The target was the GAF domain of LytS, a sensor protein from Bacillus subtilis. The site lay mainly on helices, where a hydrophobic patch of leucines and isoleucine was bordered by charged and polar side chains.

The target sequence was: LNENSCKSVAAIIHKLTGTDAVSLTDKEKILAHVGAGMDHHIPSKSLITGLSKKVIKTGHIMKAISQEEIECTHAECPLHAAIVLPLTSNGNTIGTLKMYFKSPAGLSQVEEELAEGLAMLFSTQL

The starting binder was a nanobody, numbered here sequentially rather than by an antibody scheme: QVQLVESGGGVVQPGRSLRLSCAASGFTSNTLGMGWYRQAPGKQRELVARIIVPVDHINYADSVKGRFTISRDNSKNTMYLQMNSLKPEDTAVYYCAALVRLPGLPYEEHWGQGTQVTVSS

Co-folded model of the target and the binder:
């Protein structure tokens, strides 16, 4: 995974889905972030959250419906909901796709099948 | 070079139907999305319907769900918008748009010139 490829994919997913923000990570840090929260979700500087670590360890999709569950330490973060998906290569989870929303209502409108399809599609292109 | 040409607009009475077409040329396997947007006088352009091509997923604006259907015919490189049960609120210029992935860039947007739809008694 590299920042330029992740930046491109994050921008594409953000545009295609209209989510409030999109992030791509490896196993340690954010590689790209597009949308709300760009001022404190910093590629190559911001570490992955405990939620992302759980997704990487288990390979299972996880959702967050509050700022506490997202585990963002920025007090005024506008992102209050997320769906986090594993990025898989050769049977191994190599990172995560995160789709963020300003409210749980936005998350409830996202189809998991769409999010899974995008994660699978772009895992082969990263 | 991608080119998009809309057709099928016109003036119709409420409750009637129209079918818009978007003829596309210059498309490659790099198409990410195709869709219809509309802009009413004094309003911002809004999404009507979009196909996310690689995963074959369709989104509709809430205001048109159940009344409008987006589809495409790959053999003719044409996208369609079937608009049923038209209302005066649907009056707008309708644009087709495509999102294409380019080497070295995340994507490029292409827009048609628009076709007028007017729903009035």
């Amino acid at each position: 995974l590299n920042e330029n490829s992740c930046k491109s994919v994050a921008a594409i997913i953000h545009k295609l889905t209209g989510t409030d923000a999109v992030s791509l990570t490896d196993k340690e840090k954010i590689l790209a972030h597009v949308g709300a929260g760009m001022d404190h979700h910093i590629p190559s500087k911001s570490l992955i959250t405990g939620l992302s670590k759980k997704v990487i360890k288990t390979g299972h999709i996880m959702k967050a419906i509050s700022q506490e569950e997202i585990e963002c330490t920025h007090a005024e973060c506008p992102l209050h909901a997320a769906i986090v998906l594993p990025l898989t290569s050769n049977g191994n989870t190599i990172g995560t796709l995160k789709m963020y929303f300003k409210s749980p209502a936005g998350l409830s409108q996202v189809e998991e099948e769409l999010a899974e399809g995008l994660a699978m599609l772009f895992s082969t292109q990263l | 070079q991608v080119q998009l040409v809309e057709s099928g607009g016109g003036v119709v009475q409420p409750g009637r139907s129209l079918r818009l077409s978007c003829a596309a040329s210059g498309f490659t396997s790099n198409t990410l999305g195709m869709g219809w947007y509309r802009q009413a006088p004094g309003k911002q352009r809004e999404l009507v319907a979009r196909i996310i091509v690689p995963v074959d997923h369709i989104n509709y604006a809430d205001s048109v769900k159940g009344r409008f259907t987006i589809s495409r015919d790959n053999s003719k490189n044409t996208m369609y918008l079937q608009m049923n049960s038209l209302k005066p609120e649907d009056t707008a210029v309708y644009y087709c748009a495509a999102l294409v992935r380019l080497p070295g860039l995340p994507y490029e947007e292409h827009w048609g010139q628009g076709t007028q739809v007017t729903v009035s008694s």

All structures and binding outcomes were computed, not measured.

In the starting model, the binder's CDR2 loop lay against target Leu16, Leu114, Leu118 and Leu121. Its CDR3 covered target Ile12 and Lys15, with a salt bridge from binder Glu109 to that lysine.

The first step, Ile52Tyr with Arg101Thr, ranked worse than the start. Binder Ile52 had rested on target Leu16 and Leu114, and Arg101 had hydrogen-bonded to target Gln125. The variant could not be placed reliably, leaving the cause open, and the starting design remained the current lead.

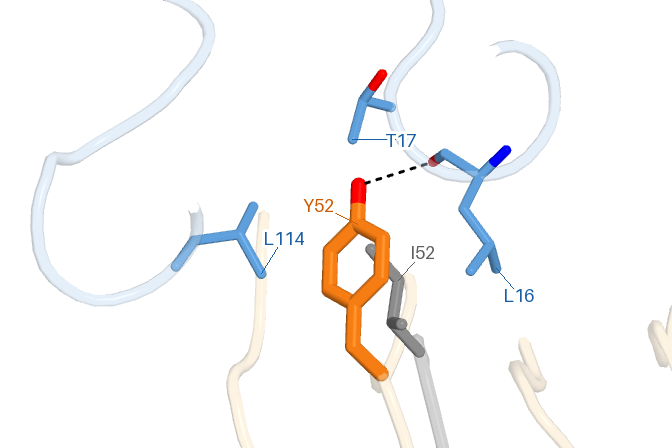
Ile52Tyr is shown near target Leu16, Thr17 and Leu114, with the old side chain gray, the new one orange and target residues blue. Only one of the repeated predictions is pictured each time, with dashes for its possible hydrogen bonds; some don't hold up in repeat predictions, and the text doesn't count them.

Val55Phe, tried alone, was predicted to be beneficial and was kept. Valine had reached target Gly117 and Leu118, and the ring added Leu114 and Leu121. Glycine leaves a shallow hollow on a helix, and phenylalanine probably covered this one and the surrounding leucines more fully.

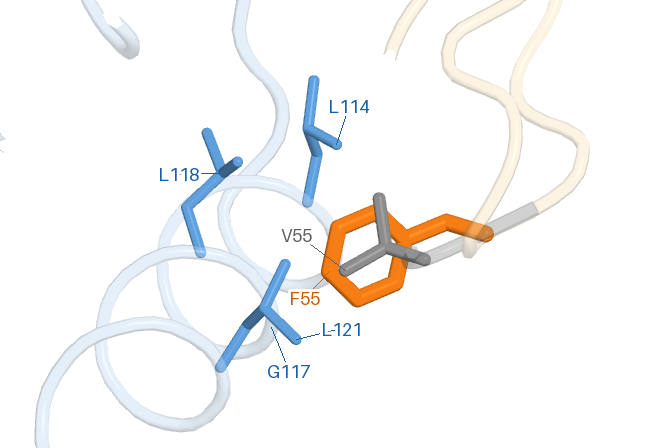
Val55Phe is shown with target Leu114, Gly117, Leu118 and Leu121.

Phe55Leu with Pro106Trp ranked about level with the current lead and was not adopted. Leucine gave up target Leu114 but held the rest of that patch. Tryptophan found no lasting partner, while binder Leu105 took over the proline's contact with target Ser8.

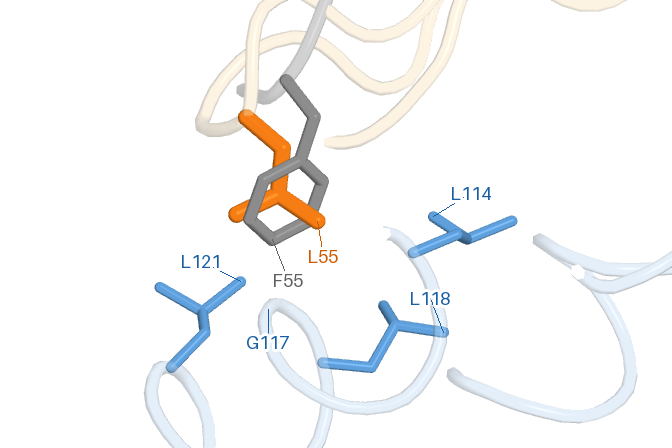
Phe55Leu is shown with target Leu114, Gly117, Leu118 and Leu121.

For Leu32Arg with Phe55Tyr, the predicted effect was strongly negative. Both original residues had touched target leucines, and no dependable pose remained. Burying a charge or a hydroxyl there could be costly, though neither replacement was tested alone.

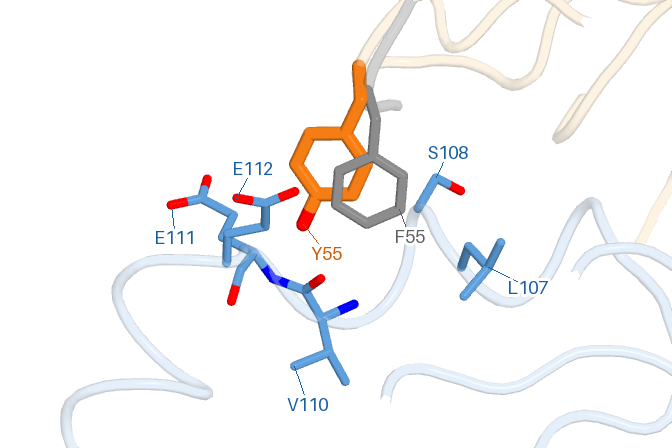
Phe55Tyr appears on superimposed binders near target Leu107, Val110 and Glu111.

Ile52Trp with Phe55Leu ranked far worse, and its placement was uncertain. Because leucine at 55 had been tolerated earlier, suspicion fell on the tryptophan, which may not have fitted the isoleucine's space between target Leu16 and Leu114.

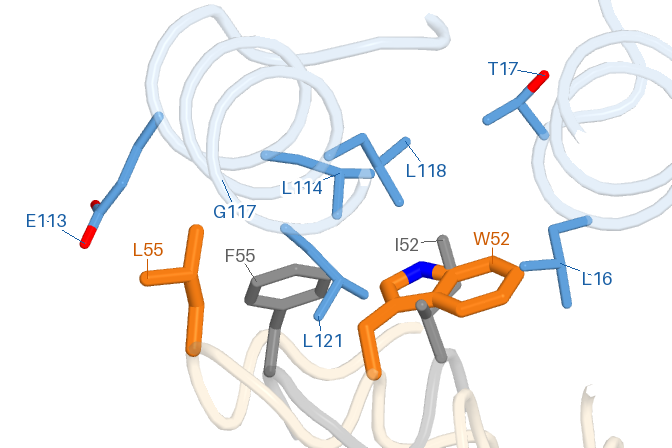
Ile52Trp and Phe55Leu are shown with target Leu16, Leu114 and Leu118.

Next, Arg50Asp with Ile52Tyr was predicted to bind far more weakly. Binder Arg50 had hydrogen-bonded to the backbone of target Thr17, and aspartate is shorter and oppositely charged. With no trustworthy pose, that change could not be separated from the added bulk at 52.

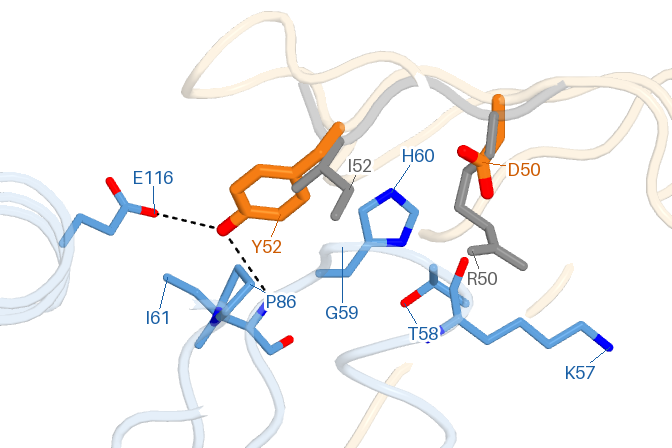
Arg50Asp and Ile52Tyr appear on superimposed binders near target Lys57, His60 and Glu116.

Ile52Leu with Tyr107Leu also ranked far worse and yielded no convincing complex. Binder Tyr107 had covered target Ala11, Ile12 and Lys15. Losing that ring may have mattered, or position 52 may have needed isoleucine's particular branching as well as its hydrophobicity.

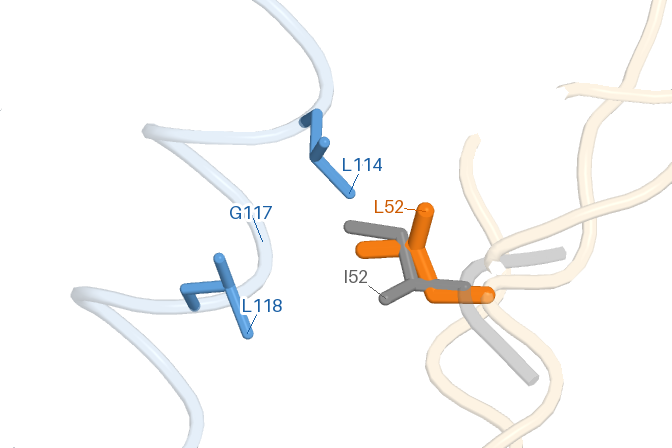
Ile52Leu appears on superimposed binders near target Leu114, Gly117 and Leu118.

Pro54Val with Arg101Thr was predicted to be neutral and was set aside. Valine lost the proline's contact with target Leu121, and threonine kept target Ile12 but not the bond to Gln125. Binder Leu105 gained target Ile12, Phe122 and Gln125, perhaps compensating.

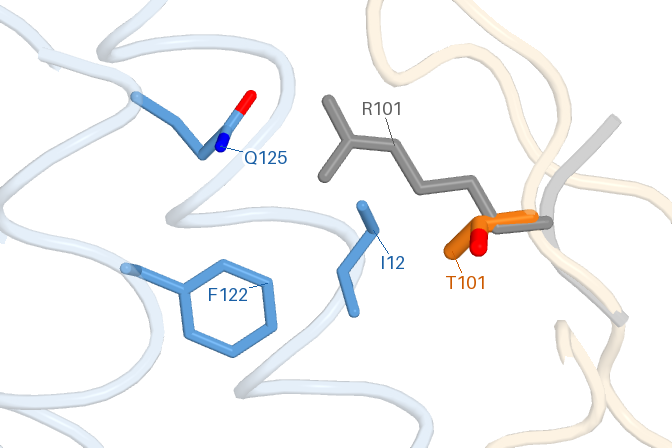
Arg101Thr is shown with target Ile12, Phe122 and Gln125.

The pairing of Phe55Lys and Tyr107Trp was predicted to be strongly deleterious. The new pose was too uncertain to interpret, but a charged lysine seemed a poor substitute for a ring lying among target leucines.

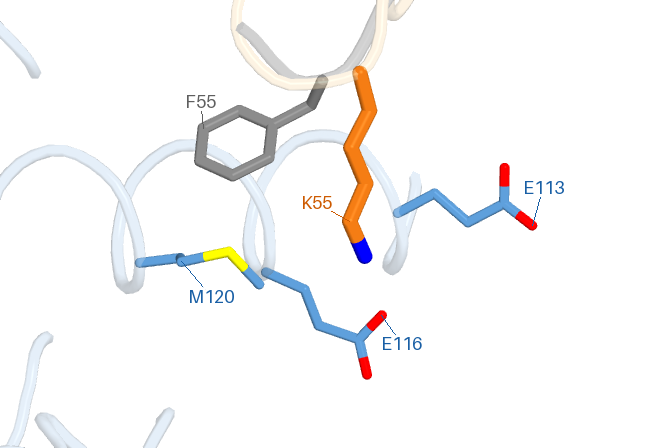
Phe55Lys appears on superimposed binders near target Glu113, Glu116 and Met120.

Arg50His with Tyr107Phe ranked about the same, so the current lead stood. Histidine lost the bond to target Thr17 and only grazed Leu16. Phenylalanine kept target Ile12 and traded Ala11 and Lys15 for Phe122, suggesting that the tyrosine hydroxyl was dispensable here.

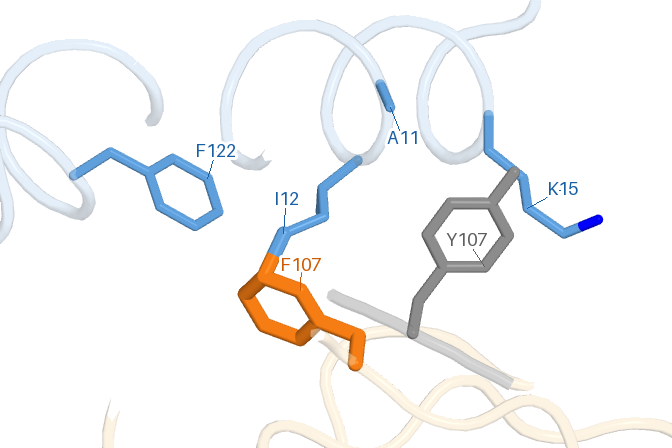
Tyr107Phe is shown with target Ala11, Ile12, Lys15 and Phe122.

With Phe55Thr and His57Ile, predicted binding was much weaker, and no reliable arrangement emerged. Both original rings had touched target Leu114, so smaller, branched side chains may have left that leucine poorly covered.

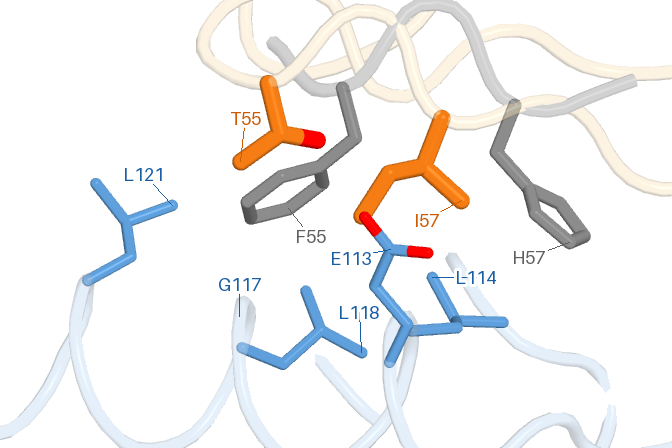
Phe55Thr and His57Ile are shown with target Glu113, Leu114 and Leu118.

Arg101Asn with Tyr107Trp had little predicted effect and was not retained. Asparagine merely brushed target Gln125, while tryptophan lay on target Ile12 and Phe122. This tolerance of tryptophan pointed to Phe55Lys as the likelier problem in the earlier pairing.

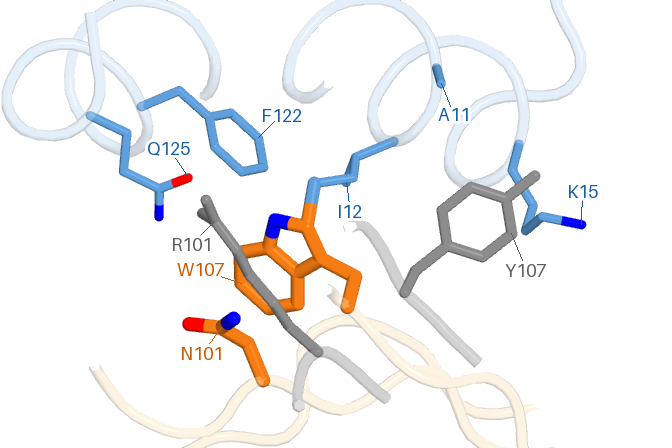
Arg101Asn and Tyr107Trp are shown with target Ile12, Phe122 and Gln125.

His57Tyr with Arg101Leu ranked better and became the current lead. Tyrosine kept target Leu114, added Glu111 and hydrogen-bonded to the backbone of Gln109. Leucine lost the bond to target Gln125 and scarcely reached Ile12. The contacts suggested that tyrosine suited this boundary between hydrophobic and polar surface, but its contribution was not isolated.

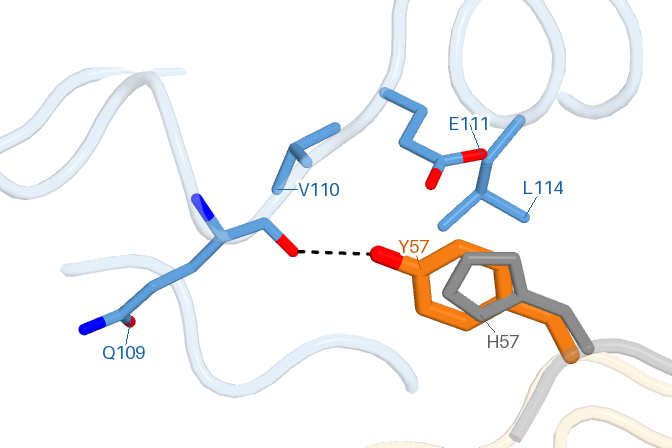
His57Tyr is shown with target Gln109, Glu111 and Leu114.

The predicted effect of Leu105Arg with Glu109Tyr was strongly negative, and the binder had no well-defined placement. The step put a charge where leucine had touched target Ser5, Val9 and Gln125, and removed the salt bridge to target Lys15. Either could have been responsible.

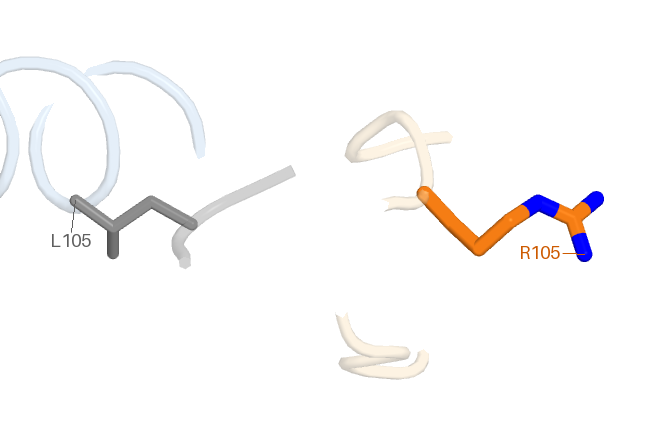
Leu105Arg appears on superimposed binders, with no target residue close enough to draw.

Val100Phe alone was predicted to be neutral, leaving the current lead unchanged. Neither side chain touched the target consistently, which fitted that result.

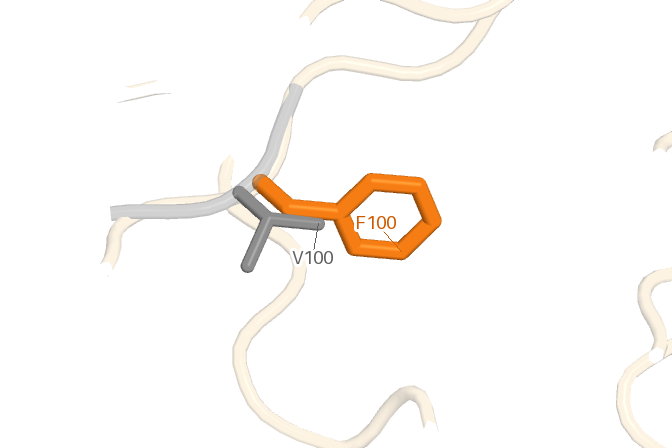
Val100Phe is shown with no target residue in drawing range.

Val100Phe combined with Pro106Gly ranked better, and both were carried forward. Binder Phe100 still had no regular partner, and glycine only skimmed target Ile12, so these contacts explained little. The previous step implicated glycine, alone or together with phenylalanine, perhaps because it let CDR3 bend differently.

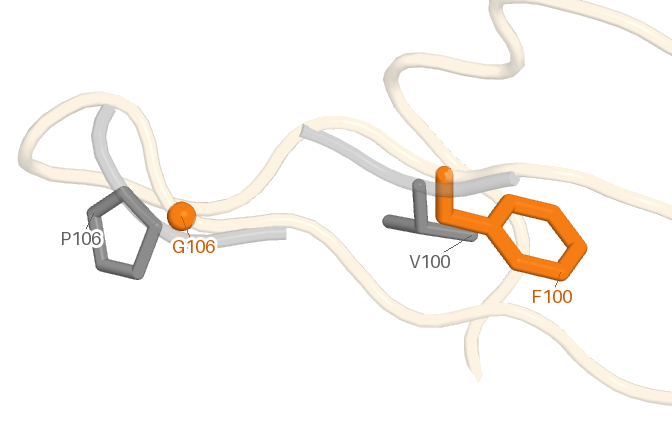
Val100Phe and Pro106Gly are shown with no target residue in drawing range.

Leu32Trp with Arg50Ile was predicted to bind more tightly and became the current lead. Where leucine had touched target Leu16, tryptophan spanned Ile12, Leu121, Phe122 and Gln125. Isoleucine exchanged the arginine's backbone bond for hydrophobic contact with target Leu16. The pose shifted, bringing binder framework residues Tyr37 and Leu47 onto target Lys15 and Gly18, while binder Tyr57 lost its hydrogen bonds. Broader hydrophobic coverage plausibly outweighed those losses.

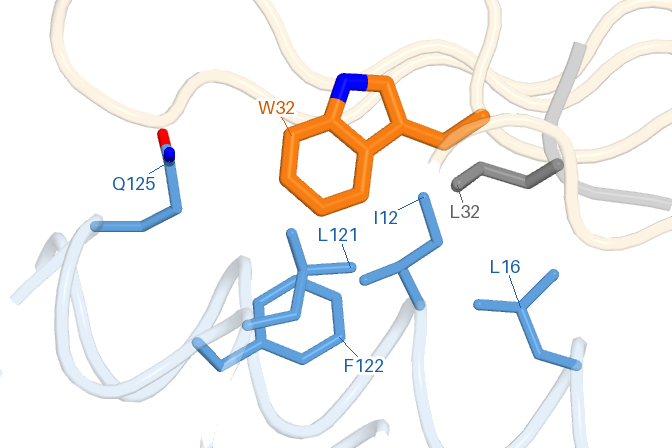
Leu32Trp is shown with target Ile12, Leu16, Leu121, Phe122 and Gln125.

Phe55Ser with Leu99Phe ranked about the same and was not taken up. Serine let go of the patch around target Gly117, and binder Phe99 kept target Ile12 and Lys15 but lost Leu16. The contacts did not explain this tolerance, although the shifted pose may have depended less on position 55.

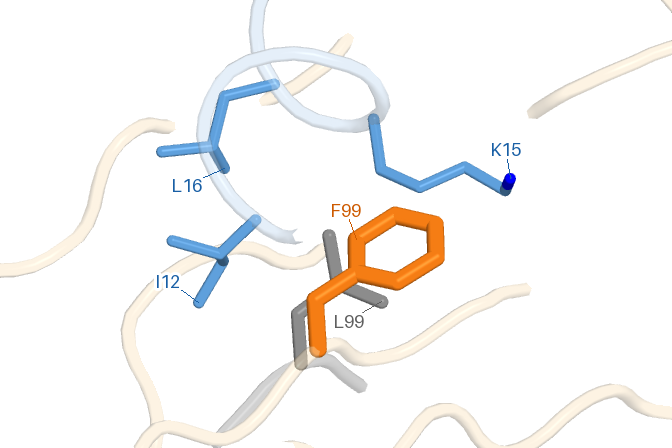
Leu99Phe is shown with target Ile12, Lys15 and Leu16.

Trp32Leu with Tyr107Phe was predicted to be deleterious. Leucine touched target Ile12 and Leu16 but no longer reached Leu121, Phe122 or Gln125, while phenylalanine swapped target Ala11 for Phe122. Losing tryptophan was the likelier cause, since Tyr107Phe had been tolerated before, albeit in another pairing and pose.

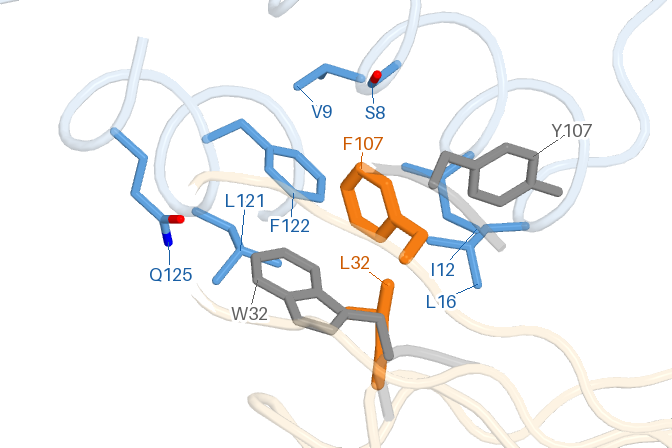
Trp32Leu and Tyr107Phe are shown with target Ile12, Leu16, Leu121 and Phe122.

The best design overall carried Leu32Trp, Arg50Ile, Val55Phe, His57Tyr, Val100Phe, Arg101Leu and Pro106Gly. It ranked far better than the start, and its interface was predicted with moderate confidence.

Its sequence was: QVQLVESGGGVVQPGRSLRLSCAASGFTSNTWGMGWYRQAPGKQRELVAIIIVPFDYINYADSVKGRFTISRDNSKNTMYLQMNSLKPEDTAVYYCAALFLLPGLGYEEHWGQGTQVTVSS

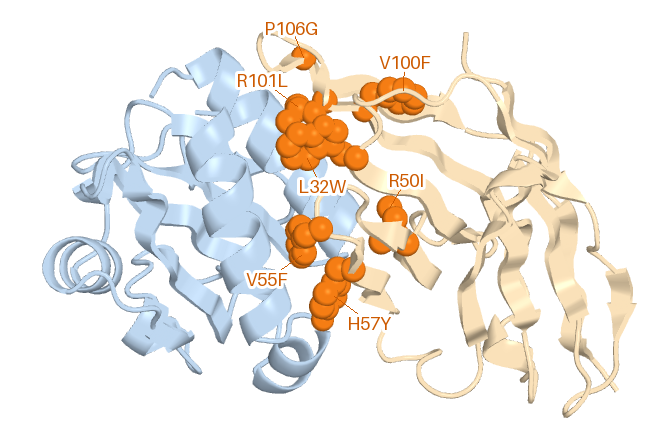
The final complex is shown with the target pale blue, the binder pale orange and side chains that differ from the start as orange spheres.

Taken together, the predictions favored broad hydrophobic coverage of the target's helices. That meant tryptophan at binder position 32 reaching toward target Phe122, aliphatic side chains at 50, 52 and 99 around target Leu16, and an aromatic ring at 107 over target Ile12. Phenylalanine at 55 suited the surface around target Gly117, though it seemed less necessary after the pose shifted. Tyrosine at 57 and glycine at 106 belonged to favorable pairs. At the polar edges, the final model joined binder Glu109 to target Lys15, and binder Asn59, Tyr60, Asp62 and Lys65 to target Ser108 or Gln109.

The predictions disfavored every design that replaced binder Ile52, put a charge at 32, 55 or 105, or gave up Glu109. Each of those replacements came with a second one, so they marked choices to avoid rather than proven causes.